The surface that this nanobody covered on its target, a DUF4136 domain-containing protein from a Verrucomicrobiales bacterium, was made up of short stretches of strand, the adjoining loops and part of a helix.

Target sequence: MKTLLCALLLTATLGCQSGSARVEQLFGGPQTMAALRAPDSTLAWRTSAKFAVKEGTETKGKLADYVILNGPVPVKESISTAIAGLLKKDIYEWNMAKGCEPIPGVAIEYTKGGDKLLIFFCFECDILLTYLNSKRVGGEDFDRIHRALAIEVKKIFTNDPAIQKL

Starting nanobody sequence: QVQLVESGGGLVQPGGSLRLSCAASGILDNIDSMGWYRQAPGKQRELVARSKNYGGTMYADSVKGRFTISRDNDKSTVYLQMNSLKPEDTAVYYCNIRLSDPETGEVTESWGQGTQVTVSS

Backbone model:
């Protein structure tokens, strides 16, 4: 559907991309999509932003631009596959603005070969942020998959009251 | 089934204002969000604004600061206040509702028939 609509406009503008190309770009390109499709391993963390951490809360280091509160936790293959299946579809509302500063509470890392695709999720804002090998490569909304993604994340952090409230 | 009825469209001069309304009825369990899309002749339908039950609101860059989405949850109604209207805002405006399955998270959408907004000098 979306590919056919873009095909009608490909000759007219430089800004028209297929949905598949935009999704690949969000995750750092076609090679990084291999980590999402068929990872060697998947890890998850509870995270926060440094400015949002209450005084006296112990952090366990940093993960890219954010602080670690807990983890890593290995992610079962079935859960890893379900989350990847949601993320790799063109579910994104491209070119939209939100008035929310993300405080990601969950990070998930897909590893394949030497590449680490790290994805932060802020469920308060429905904003995800993508990092390849600790370098920011993208960010978008995940409004359309909020509940489906929350269902899977709850399976990872079964004893976390904040996650179970999602 | 969910039914959506839009109202409030019309003809307005540049710089003018309109307020669109969309009332939802039918089986409305597990509303995820309500929103407004628009489609101008020869163009693809685009998201204008969305009001979510969680995560707030979102706006297309082209309307941010001029349009305001709001909801009356008791009446299952969403509104779009459109200020400082420009000729490029001319389109058919469609109301959209997203419902999600509480067990699977599967999203389904329903659409209104649309209301015409014309901004002409």

On the target, the strands contributed Met96, Ala97, Asp126 and Asp141, the loops included Glu93, Glu124, Cys125, Asp143 and Arg144, and the helix presented His146, Arg147, Ala148 and Ile151. Numbering runs sequentially along each chain and follows no antibody scheme.

All structures and all gains or losses in binding were computed, and none was checked by experiment. Each design made one change to the parent, meaning the best sequence up to that point, and was compared with it.

## Design 1: G105D

Gly105, in the binder's CDR3, lay in light contact with Arg147, Ala148 and Ile151 of the target helix. With G105D, predicted binding was much weaker, and the parent was retained. The complex could not be modelled reliably. The new side chain may have lacked room, or the loop may have needed glycine's flexibility.

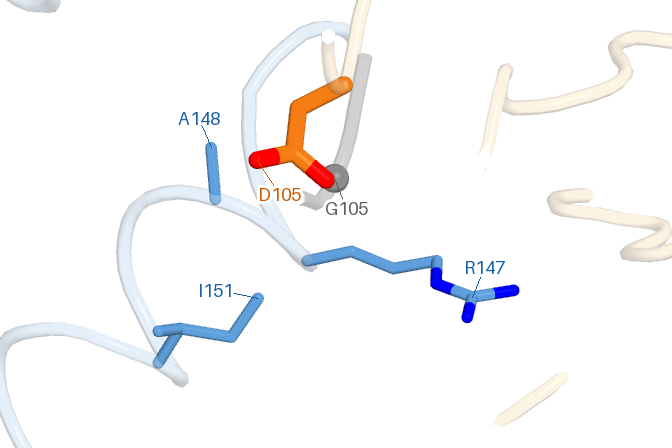
G105D beside the target's Arg147, Ala148 and Ile151, with the old side chain in gray, the new one in orange and target residues in blue. In every panel, a dashed line is a polar contact in that particular model; only those that persist from model to model count as bonds in the text.

## Design 2: G105H

G105H placed an imidazole ring at the same glycine beside the helix. This change was expected to hurt and was dropped. Again no dependable binding arrangement emerged. Since two chemically different residues both fared worse, the loss of glycine itself was the likelier cause.

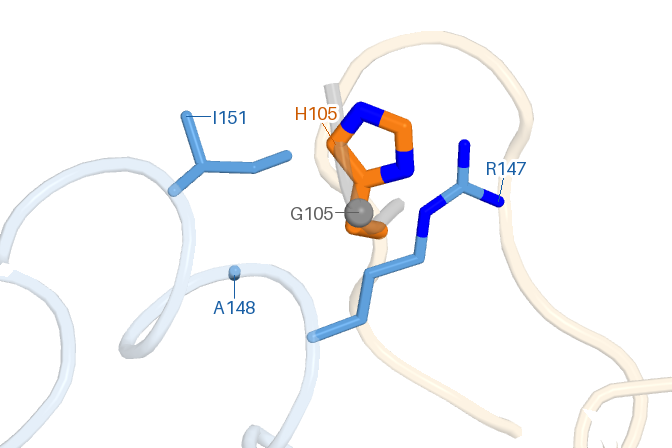
G105H near the target's Arg147, Ala148 and Ile151.

## Design 3: Y59Q

Tyr59 in CDR2 formed a backbone-to-backbone hydrogen bond with the target's Ala97. Y59Q gave higher predicted affinity, and this design became the parent. Gln59 kept the same bond, which does not require a particular side chain, so the contacts left the gain unexplained.

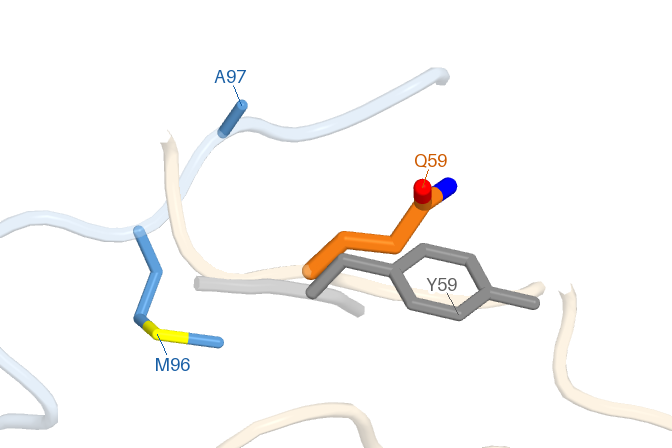
Y59Q with the target's Met96 and Ala97.

## Design 4: G55R

The backbone of Gly55, also in CDR2, was hydrogen-bonded to that of the target's Glu124. G55R was expected to help and was carried forward. Arg55 lay against the target's Glu124, Asp126 and His146, forming a salt bridge with Asp126 and a hydrogen bond with His146. Elsewhere, the binder's Tyr54 lost its packing with His146, and its Asp32 came near the like-charged target Asp143. A long, positive side chain reaching an acidic patch probably outweighed these costs.

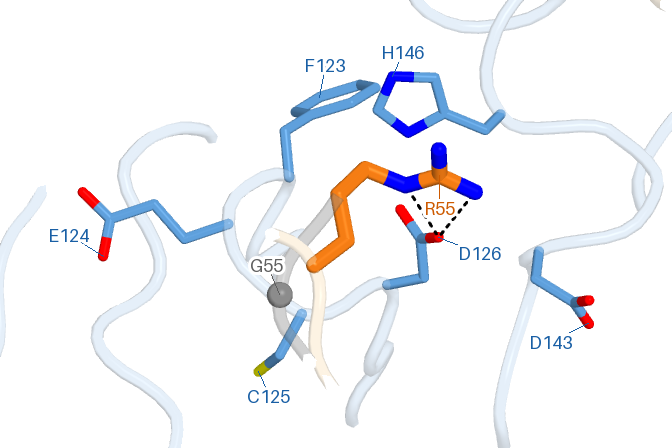
G55R among the target's Glu124, Asp126, His146 and neighboring residues.

## Design 5: Y54R

Y54R replaced the adjacent CDR2 tyrosine, which now only grazed the target's Glu124. Predicted binding was essentially unchanged, so the parent stood. Arg54 made the same marginal contact and no salt bridge, suggesting that a positive charge was of little use without a partner in easy reach.

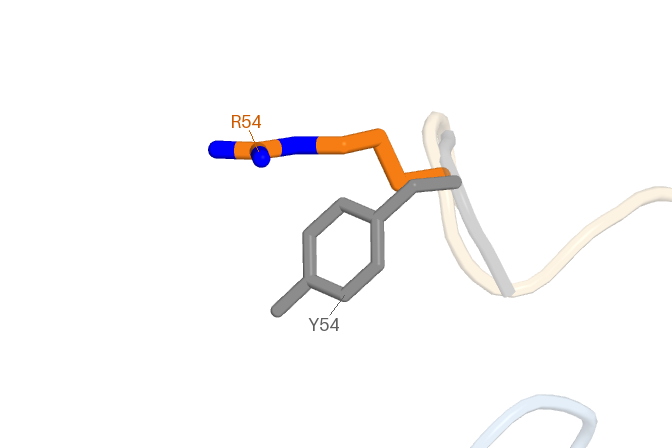
Y54R, with no target residue close enough to be drawn.

## Design 6: M58F

Met58 in CDR2 rested against the target's Glu93, Met96 and Asp141. Predicted affinity fell sharply with M58F, and the change was discarded. No trustworthy model of the complex was obtained. A rigid aromatic ring may have fitted poorly where a flexible chain had lain between acidic groups.

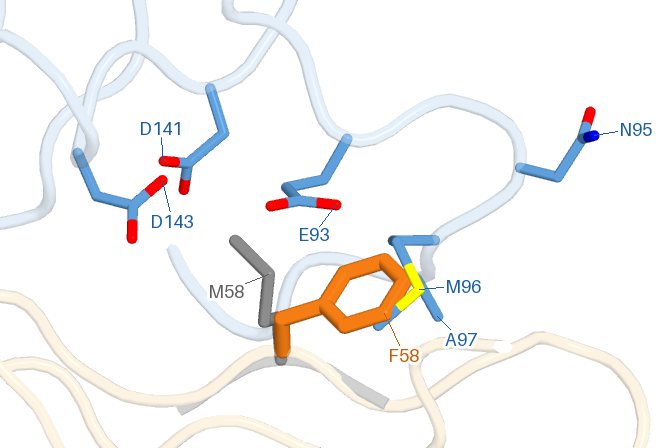
M58F laid onto the parent's pose, near the target's Glu93, Met96, Asp141 and Asp143.

## Design 7: M58K

M58K substituted lysine for the same methionine next to the target's Glu93, Met96 and Asp141. Predicted binding was stronger, making this the new parent. Lys58 formed salt bridges with the target's Glu93, Asp141 and Asp143 while still lying against Met96. Lysine, unlike phenylalanine, apparently preserved methionine's slender shape and added a complementary charge.

The binder's Tyr37 also gained a hydrogen bond to the target's Glu93, its Val107 settled against Arg144, and its Asp32 no longer sat unfavorably close to Asp143.

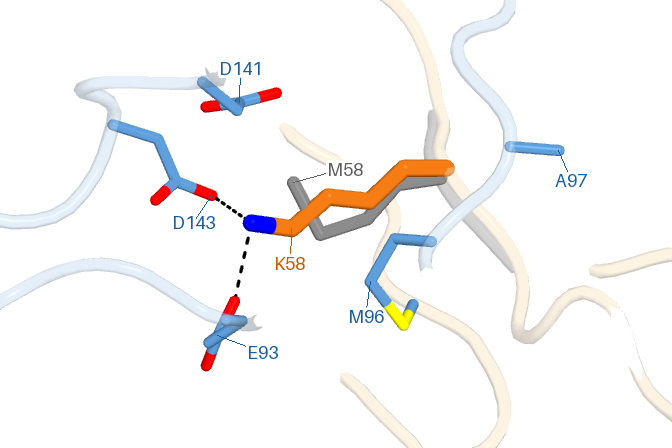
M58K with the target's Glu93, Met96, Asp141 and Asp143.

## Design 8: Y54R

Y54R was made again in the new parent, where Tyr54 brushed the target's Glu124 and His146. Once more predicted affinity hardly moved, and the change was not kept. Arg54 retained only a faint contact with Glu124, consistent with a position at the rim of the interface.

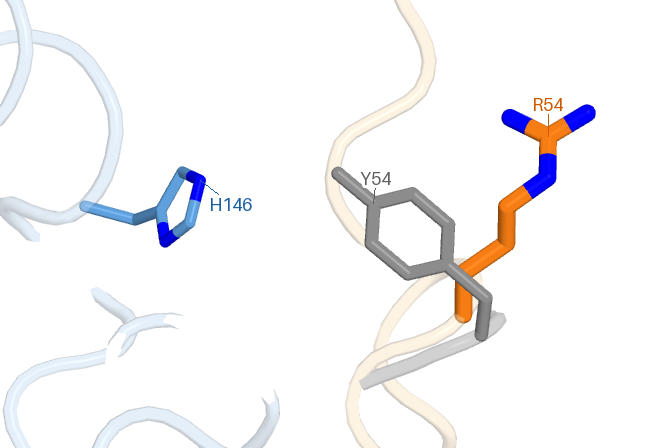
Y54R near the target's His146.

## Design 9: D32G

Asp32 in CDR1 made only glancing contact with the target's Asp143 and His146. D32G was expected to hurt considerably and was set aside. Gly32 had no lasting contact with the target, and packing was lost between binder Arg55 and target Asp126, and between binder Val107 and target Arg144. The aspartate may have supported the neighboring loops, or glycine may have made CDR1 too mobile.

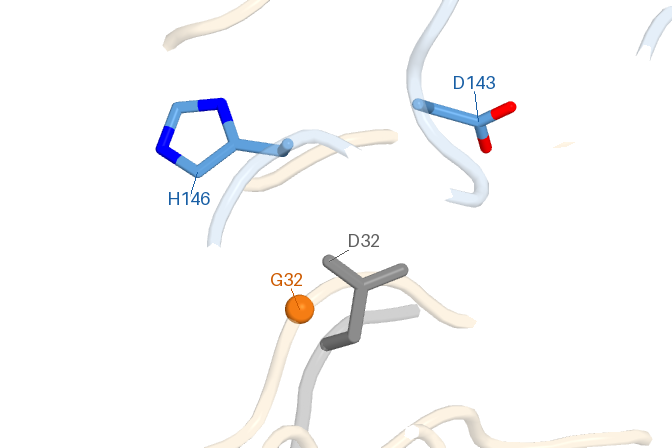
D32G beside the target's Asp143 and His146.

## Design 10: R98N

The binder's Arg98, in CDR3, formed salt bridges with the target's Glu93 and Asp143 and lay against Arg144 despite their like charges. R98N made predicted binding far weaker, and the parent was retained. Asn98 held no stable contact, probably because it lacked both reach and charge. The binder's Tyr37 lost its bond to the target's Glu93, while its Lys52 left Cys125 and Asp141 for the backbone of Asp143.

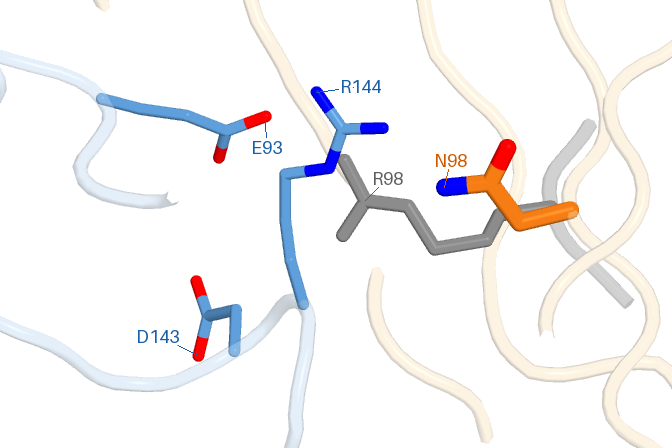
R98N with the target's Glu93, Asp143 and Arg144.

## Design 11: S100L

Ser100 in CDR3 was hydrogen-bonded to Arg147 on the target helix. Predicted affinity was much lower with S100L, which was not adopted. The binder could not be placed on the target with confidence. Leucine's side chain cannot form that bond, and its bulk may have crowded a spot suited to a small hydroxyl group.

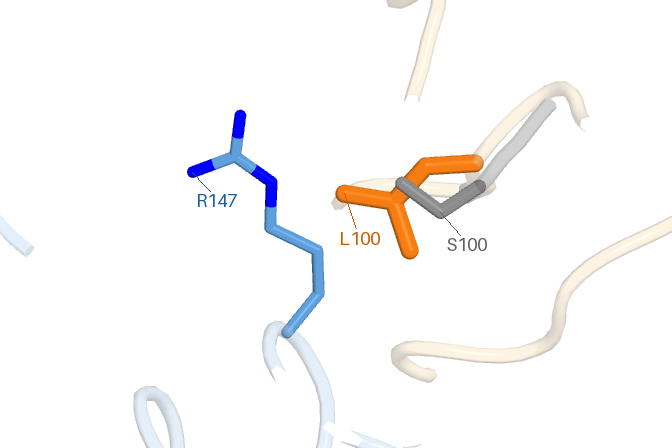
S100L beside the target's Arg147.

## Design 12: V107I

V107I added a carbon to the CDR3 valine that leaned on the target's Arg144. The change was expected to make little difference, and the parent stayed in place. Ile107 made the same contact, although the binder's Arg98 no longer lay against Arg144. Either branched hydrophobic residue seemed adequate here.

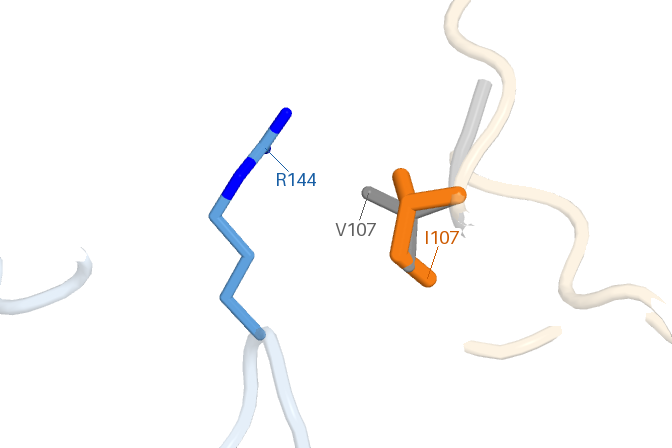
V107I next to the target's Arg144.

## Design 13: R98Q

R98Q put glutamine in place of the binder arginine that paired with the target's Glu93 and Asp143. A large drop in predicted binding followed, so Arg98 was kept. Gln98 only skimmed the target's Glu93 and Arg144. The binder's Lys58 gained packing against Glu93, but its Tyr37 lost the bond to that residue, and its Lys52 lost those to Cys125 and Asp141. Neither neutral amide replaced arginine, suggesting that its charge and length organized the surrounding contacts.

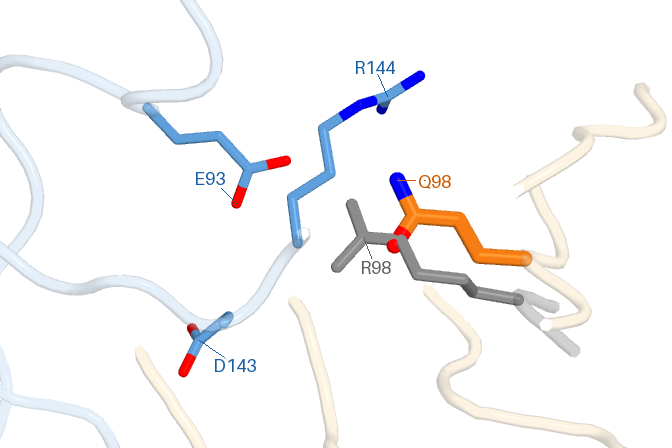
R98Q with the target's Glu93, Asp143 and Arg144.

## Design 14: K52Y

Lys52 in CDR2 formed a hydrogen bond to the backbone of the target's Cys125 and a salt bridge with Asp141, and lay against Asp143. With K52Y, predicted affinity was lower, and the parent was unchanged. Tyr52 contacted and hydrogen-bonded to the target's Asp143, and the binder's Lys58 moved against Glu93. These contacts probably did not repay the loss of a positive charge in such acidic surroundings.

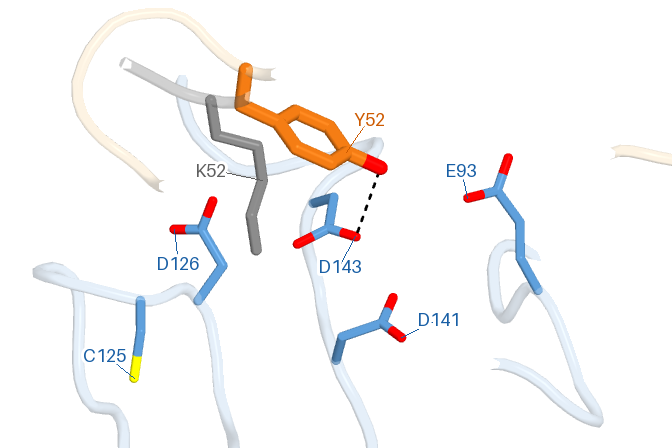
K52Y among the target's Cys125, Asp126, Asp141 and Asp143.

## Design 15: Y54V

Y54V shortened the CDR2 tyrosine that lightly touched the target's Glu124 and His146. This was expected to hurt, and Tyr54 remained. Val54 made no persistent contact, and salt bridges disappeared between binder Lys52 and target Asp141, and between binder Arg98 and target Asp143. Because arginine had been tolerated, valine's shortness or its branching near the backbone may have unsettled the loop.

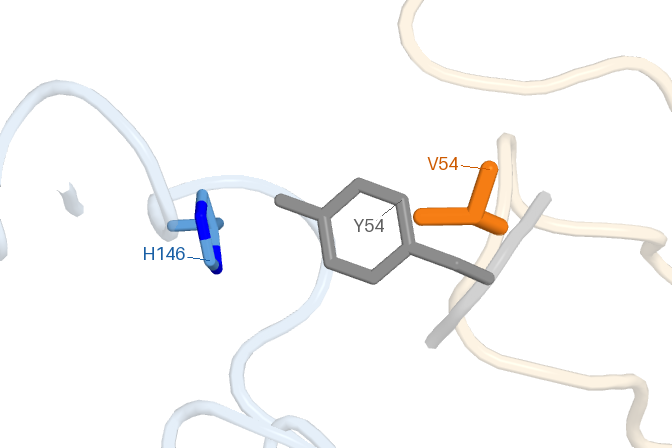
Y54V near the target's His146.

## Design 16: S100D

S100D introduced a negative charge at the CDR3 serine that hydrogen-bonded to the target's Arg147. Predicted binding was weaker, and the change was not carried forward. Asp100 did lie against Arg147 and form a salt bridge with it. However, the binder's Lys52 shifted from the target's Cys125 and Asp141 to Asp143, and its Arg98 lost the salt bridge with Asp143. As with leucine, a group larger than serine's may have disturbed the fit, here at a cost greater than the new ion pair was worth.

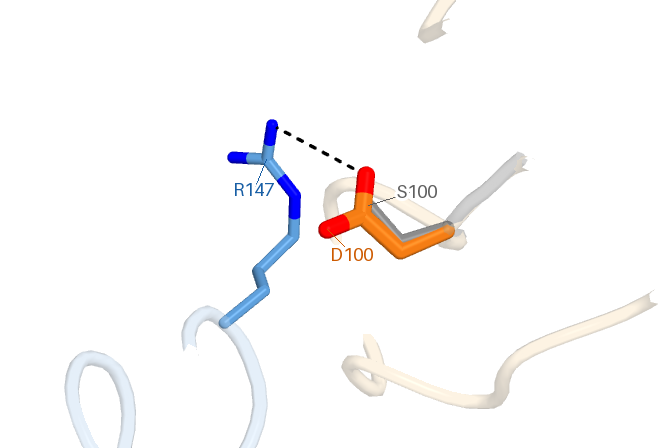
S100D beside the target's Arg147.

## The final design

The best design overall was design 7, which combined Y59Q, G55R and M58K, all in CDR2. Its predicted binding was much stronger than that of the starting nanobody, and its interface was modelled with confidence.

Final nanobody sequence: QVQLVESGGGLVQPGGSLRLSCAASGILDNIDSMGWYRQAPGKQRELVARSKNYRGTKQADSVKGRFTISRDNDKSTVYLQMNSLKPEDTAVYYCNIRLSDPETGEVTESWGQGTQVTVSS

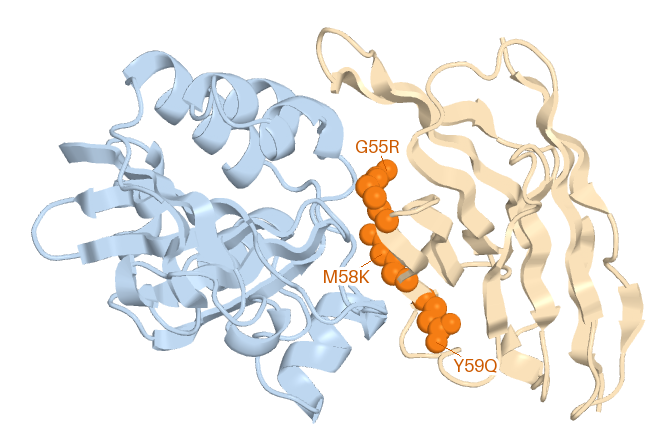
The final complex, with the target in pale blue, the binder in pale orange and side chains that differ from the start as orange spheres.

Above all, the predictions favored long, positive side chains facing the target's acidic residues. The binder's Lys52, Lys58 and Arg98 engaged the cluster of Glu93, Asp141 and Asp143, while its Arg55 paired with Asp126. Around this core, the binder's Leu47 lay against the target's Glu93 and Met96, and its Tyr37 hydrogen-bonded to Glu93. Backbone bonds joined binder Gln59 and Asp61 to target Ala97 and Asn95, respectively, with glutamine preferred to tyrosine at position 59.

On the basic side of the site, the predictions favored a small serine at binder position 100 for the target's Arg147, and valine or isoleucine at 107 against Arg144, which also paired with the binder's Glu109. They disfavored aromatic rings at binder positions 52 and 58, neutral amides at 98, and leucine or aspartate at 100. Even lightly contacting binder positions were sensitive, and the predictions favored keeping Gly105, Asp32 and a large residue such as tyrosine or arginine at 54.